# Mutating a minibinder against a LysR-family regulator

The target is a LysR-family DNA-binding transcriptional regulator: MPTRHIDLQDHRLRYLHLSHDKGSMRAAAEALGVATSSVSRQIARLEEELDIKLVRPDTHRISLTAAGEAAVDYYVERTRQHAQLVDRLDALRGLQQASTVIAIGEGLLGARAINSLQGFLHAHGAHKAEIISAPSLEVQRRVLADEAHLGVIFAPSATARLTRLYSLTQPLRMIVHRDSRLAARSTVSLEEVARESLVLPGADFRVRELADAACKDQPFAIVPTLTSNSLAVILDFVRSGMGATLLAELPIIDELKSGTFKALAIDCPAMNATDIQIVTRRGRTLDGLSRELATEMARAVRMAASA

The starting minibinder: GLSIDLEALKGLSDEEVIDAMDDFLAKNSKRLFAEFFDMTPRINDAKDDGGDETALELAERFKEKYLS

Computed backbone of the complex, before any changes:
Amino acid sequence: MPTRHIDLQDHRLRYLHLSHDKGSMRAAAEALGVATSSVSRQIARLEEELDIKLVRPDTHRISLTAAGEAAVDYYVERTRQHAQLVDRLDALRGLQQASTVIAIGEGLLGARAINSLQGFLHAHGAHKAEIISAPSLEVQRRVLADEAHLGVIFAPSATARLTRLYSLTQPLRMIVHRDSRLAARSTVSLEEVARESLVLPGADFRVRELADAACKDQPFAIVPTLTSNSLAVILDFVRSGMGATLLAELPIIDELKSGTFKALAIDCPAMNATDIQIVTRRGRTLDGLSRELATEMARAVRMAASA
Amino acid sequence: GLSIDLEALKGLSDEEVIDAMDDFLAKNSKRLFAEFFDMTPRINDAKDDGGDETALELAERFKEKYLS
């Protein structure tokens, strides 16, 4: 019984799978454009090679044995994995032949940092660079799937398979308009945050995940009055005096310097240790323009935060 | 012309030293910021956990290599 020496041939497994999927060997033969005897012969050879019956005898409709079900399940899973590999290879070829792709968390850098990066790309002739804005989790997904060379993510999960190229501490703050009753405060409790009228981004942003996680063991929850993924909408809500938001300071450095907004520390250790990270997929080697862009992104982020 | 006062960095945590170096270099020289960026350890595996070199020792080595 030499099961360890079996050479599984794709076309024989495909015939078995198609017979099961179509409900009969005749239906599979019609789909393949072959004689029904060809399908039955290939399945019979597969049974001989595996030394086990895969189909029950003498039925009009195909009926799989337990071994037949196992073989079909194997074929379906292998075919799915093969398609995933092809998709991955296509993405990698796109990165090798296309411009450098940078994915940035929506609203994370604000206008000052983005304009600095665009100026760098223009001055260095990096006309083949692409900048994509997306929710934090989508940025992470694109980096891990080799759909982006670099990512800029707020407080990425430690379990992600990312390499951190650069990190800048950016505590999560409660942001209010200067006319808010809270504007003179330096620190607020998590419960005080939960009582405010808030605009927050959606569930696929790290800010929202952190707010929810902070309340996990609390008798209260942070429930936003408005959900928006747009930094502009978020800031207009705060500017109008309708309430507050949770943001790092980087996107709003100019508003903080002018005194239009006030940033209040939140008495929550997890929110005071957050950062903005420049990342790549673990195991990816950066070279050429991608490496220069990572360095200039780090400098641009630092300069914007220090302004 | 560019100089770094290593005495001012004594007593700071590793994170504070890196932040001070990054801030100073970003404001003064794109090239030197890039060189320091390349010398700064990166998180990879648990095996690459920073070794024995402190951030102050890194800053001293950087100064000797690039600012002597």

Nothing here is measured in the lab: all structures and binding effects are computational predictions.

## Candidate 1: D23A/K30P

If D23A/K30P is applied to the binder, binding is predicted to go up. In helix 1, D23A gives up a hydrogen bond to target S306. In helix 2, K30 holds a positive charge close to target R299, and proline keeps that contact without the charge. Less repulsion may explain the gain, though the pose also shifts and neither mutation is tested alone. This becomes the parent sequence.

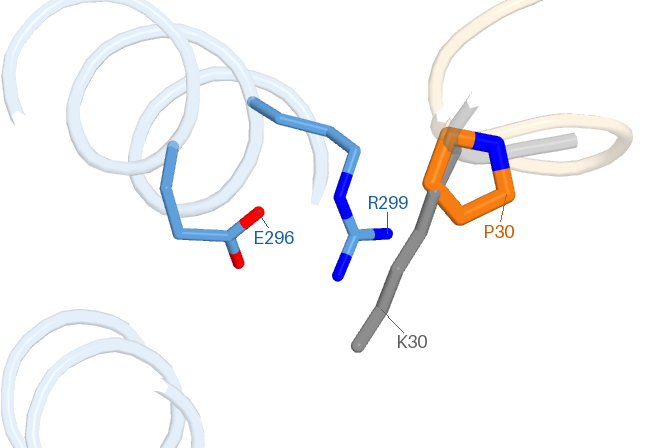
K30P, with the old side chain in gray, the new one in orange, and target E296 and R299 in blue. The close-ups each come from a single predicted structure, whose polar contacts are dashed; the description keeps to bonds found in a majority of the models.

## Candidate 2: A23M/A26R/F33M

A23M/A26R/F33M is expected to weaken binding sharply, and no reliable complex emerges. In the parent sequence, little A26 nestles against target R302 and M303, while F33 rests on target T295, A298 and R299. Arginine at 26 may crowd and repel this positive patch, but either methionine could also contribute. The mutations are dropped.

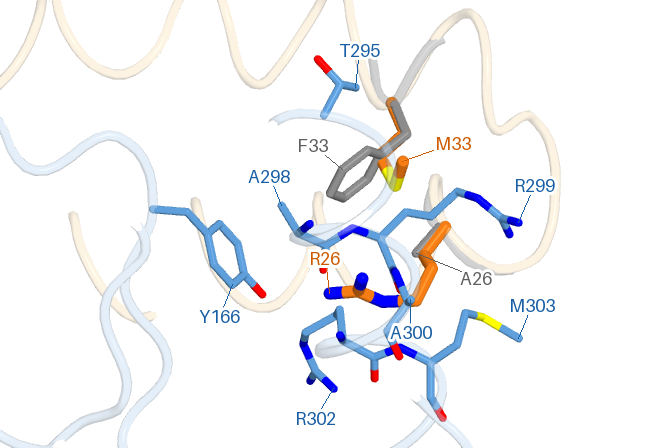
A26R/F33M laid onto the parent pose, near target A298, R299, R302 and M303.

## Candidate 3: D19E/F37L/D38N

When evaluated, D19E/F37L/D38N badly hurts predicted binding and leaves the binder's placement uncertain. F37 normally covers a largely nonpolar patch formed by target L165, A294, T295 and A298, which leucine may fill less well. Asparagine also removes the charge pairing D38 with target R291, and glutamate lengthens the side chain facing target R302. The parent sequence stays.

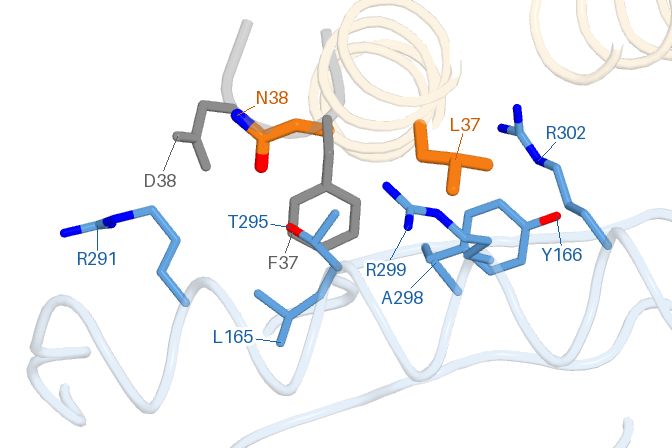
F37L/D38N beside target L165, R291, T295 and A298.

## Candidate 4: P41A/I43F/E57D

The P41A/I43F/E57D variant should, by prediction, bind far more tightly than the parent sequence. P41 only grazes target L165, whereas alanine settles against it. Nearby, binder N44 gains a hydrogen bond to the backbone of target R164, and binder D45 gains one to target T163.

Removing a proline may let helix 2 lie better along this target strand. Positions 43 and 57 make no lasting target contact before or after, but indirect effects remain possible. All three mutations carry forward.

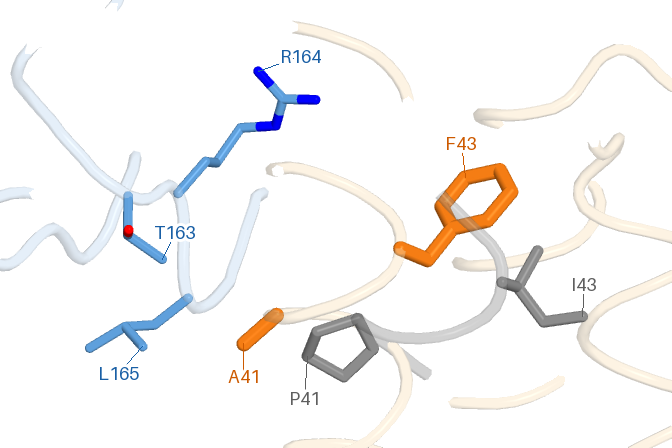
P41A/I43F with target T163, R164 and L165.

## Candidate 5: K27P

Taken on its own, K27P appears to favor binding in the prediction. The helix 1 lysine hardly reaches target M303, while proline sits against it. A compact, nonpolar ring plausibly suits methionine better than a flexible, charged chain does. P27 joins the parent sequence.

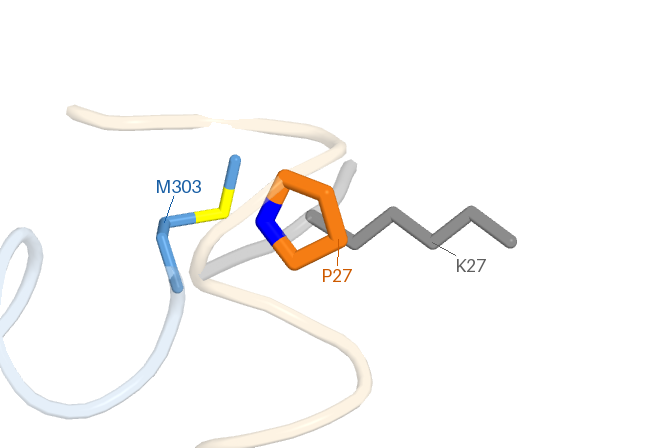
K27P next to target M303.

## Candidate 6: D19T/P27S/A41I

On this prediction, D19T/P27S/A41I would make binding much weaker, with no dependable bound structure. Threonine cannot reproduce D19's salt bridge to target R302, serine offers target M303 less nonpolar surface, and isoleucine may be too bulky against target L165. Any of these could matter, and none is kept.

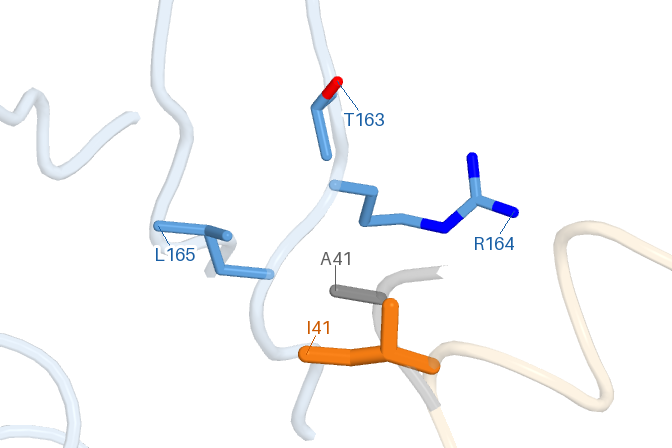
A41I laid onto the parent pose beside target T163, R164 and L165.

## Candidate 7: F37I/D38G

If the binder takes on F37I/D38G, computed binding goes down. Isoleucine still touches target L165 and T295 but loses the ring's reach to target Y166, A294 and A298. Glycine gives up the salt bridge to target R291. Binder E35 picks up that arginine, apparently without making up for the lost packing, which extends to binder A26. The parent sequence is unchanged.

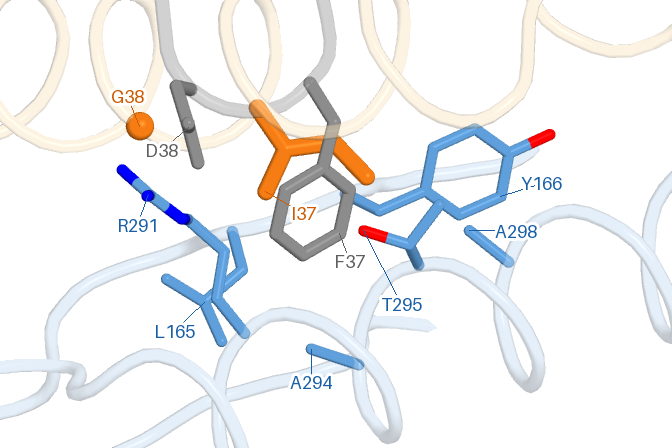
F37I/D38G among target L165, Y166, R291 and T295.

## Candidate 8: A20S/D22F/D38W

A20S/D22F/D38W is expected to improve binding. Tryptophan trades D38's salt bridge for broad contact with target L165, L286, R291, A294 and T295. F22 lies against target Y166 and R302, as the aspartate does in the parent sequence, and position 20 stays off the interface. Burying the large indole ring is a plausible source of the gain, although its share is not isolated. All three mutations are adopted.

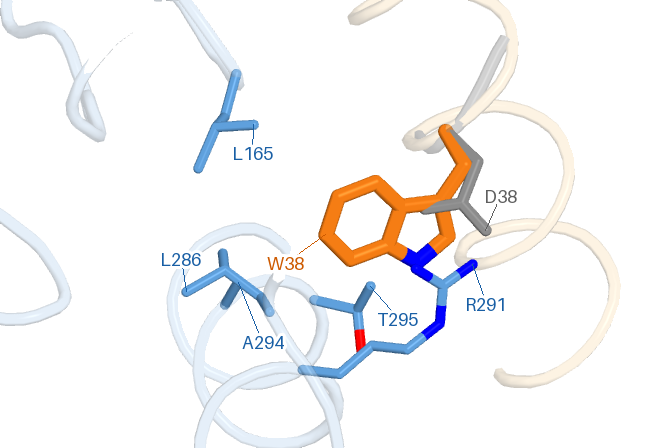
D38W with target L165, L286, R291, A294 and T295.

## Candidate 9: D49L

Evaluated alone, D49L hurts predicted binding. This helix 2 aspartate forms a salt bridge with target R282, while leucine finds no stable partner. Binder W38, A41 and N44 also lose contacts, suggesting that the charge pair helps seat the helix. D49 stays.

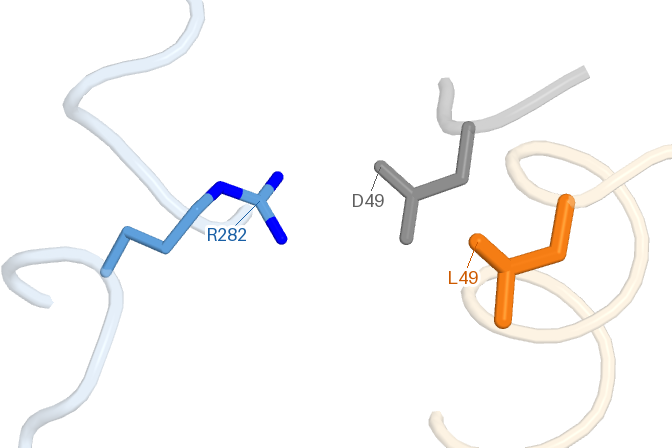
D49L near target R282.

## Candidate 10: F33L/F37V/D45M

The F33L/F37V/D45M variant is predicted to bind far less tightly than the parent sequence, and it cannot be placed with confidence. Two aromatic rings facing the target's helix shrink, and methionine cannot replace D45's hydrogen bond to target T163 or its salt bridge to target R282. Packing and polar anchoring probably both suffer, and the candidate is set aside.

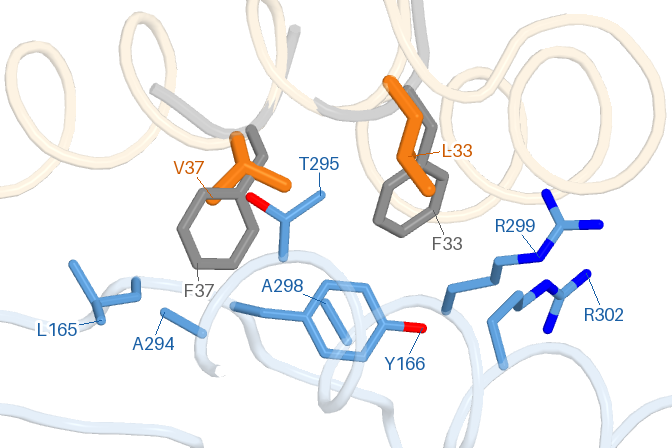
F33L/F37V beside target L165, Y166, A298 and R299.

## Candidate 11: A23S/F33R/F37K

Taken as a set, A23S/F33R/F37K appears to strongly disfavor modelled binding, and no convincing complex forms. A23 only brushes the target, so the lost rings are the likelier cause. Arginine at 33 would face target R299, and lysine at 37 would bring a charge onto the nonpolar patch around target L165. The parent sequence stands.

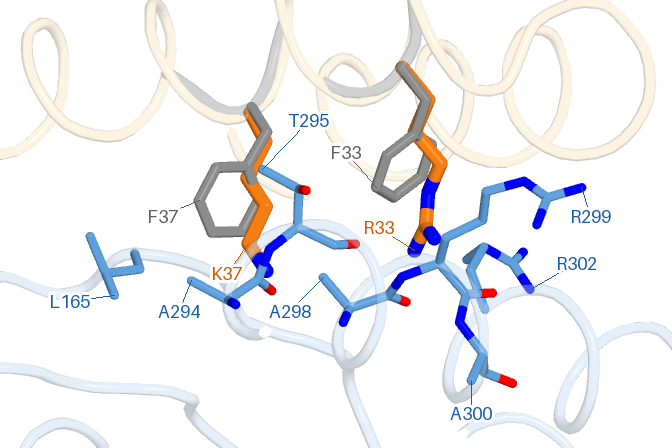
F33R/F37K laid onto the parent pose, with target L165, A298, R299 and R302.

## Candidate 12: E15K/F37V/W38V

On this prediction, E15K/F37V/W38V would make binding weaker. V37 retains only target L165 and T295, and V38 scarcely meets the surface that tryptophan covers. Position 15, previously free, gains a hydrogen bond to target T169, and binder E35 pairs with target R291, but binder D19 and F22 lose hold of target R302. The new polar contacts seem a poor exchange, and the mutations are discarded.

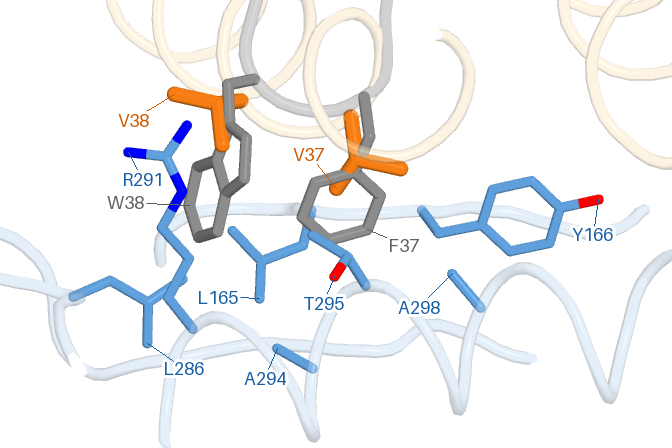
F37V/W38V among target L165, L286, R291 and T295.

## Candidate 13: D19S/F33E/D49E

If D19S/F33E/D49E is applied, predicted binding drops steeply. E33 forms salt bridges with target R299 and R302, and E49 preserves the one with target R282. However, S19 loses its link to target R302, the F33 ring is gone, and binder A26 and P27 come away from target M303. Matching charges apparently cannot offset these losses, so the parent sequence is retained.

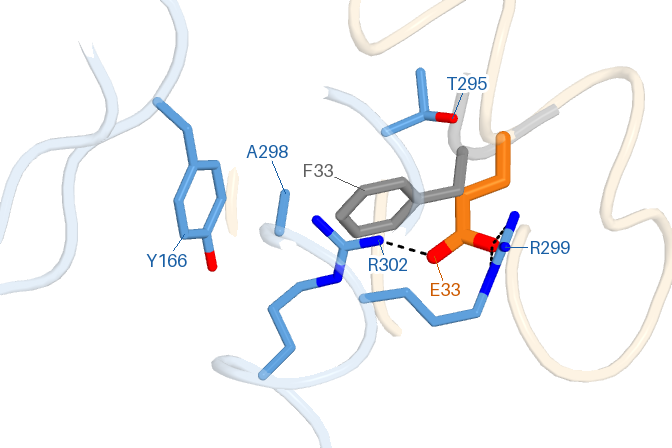
F33E near target A298, R299 and R302.

## Candidate 14: F22E/W38D/N44E

F22E/W38D/N44E is expected to weaken binding greatly, leaving no trustworthy pose. Acids replace the rings lying against target Y166 and L165, along with the asparagine that hydrogen bonds to target R164. Earlier designs dock with acids at 22 and 38, which casts some suspicion on N44E: unlike asparagine, a glutamate side chain cannot normally donate a hydrogen bond. None of these mutations carries forward.

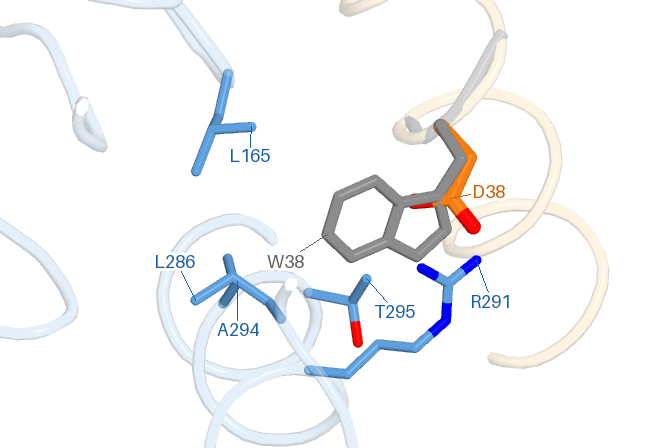
W38D laid onto the parent pose, with target L165, L286, R291 and T295.

## The resulting design

Candidate 8 is the best overall, with far better predicted binding than the start. It carries A20S/D22F/D23A/K27P/K30P/D38W/P41A/I43F/E57D.

Its sequence: GLSIDLEALKGLSDEEVIDSMFAFLAPNSPRLFAEFFWMTARFNDAKDDGGDETALDLAERFKEKYLS

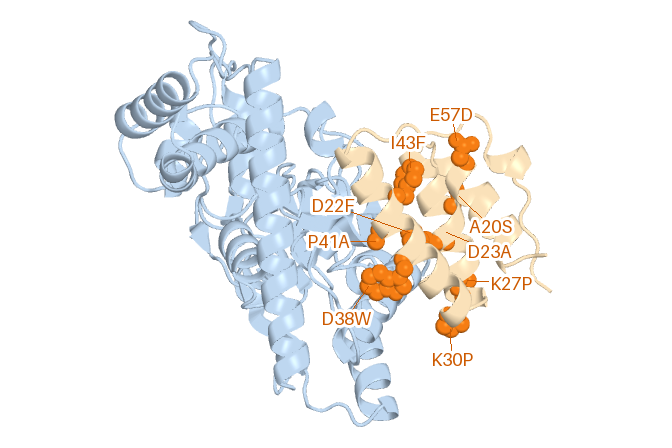
The whole final complex, with the target in pale blue, the binder in pale orange and side chains that differ from the start as orange spheres.

## What this target wants from a binder

The predictions favor an aromatic core. Binder F33, F37 and W38 cover the surface formed by the target's strand at L165 and Y166 and its helix from R291 to R299, while binder F22 meets target Y166 and R302. Compact, uncharged side chains suit the close approaches: A26 and P27 at target M303, P30 at target R299, A34 at target T295 and A41 at target L165.

At the edges, the predictions favor polar partners: D19 for target R302, N44 for target R164, and D45 and D49 for target R282. They disfavor swapping the acid at 49 for leucine, shrinking or charging the aromatic core, and adding bulk at 26 or 41. Only K27P and D49L are tested alone, so the other preferences are inferred from contacts and combined mutations.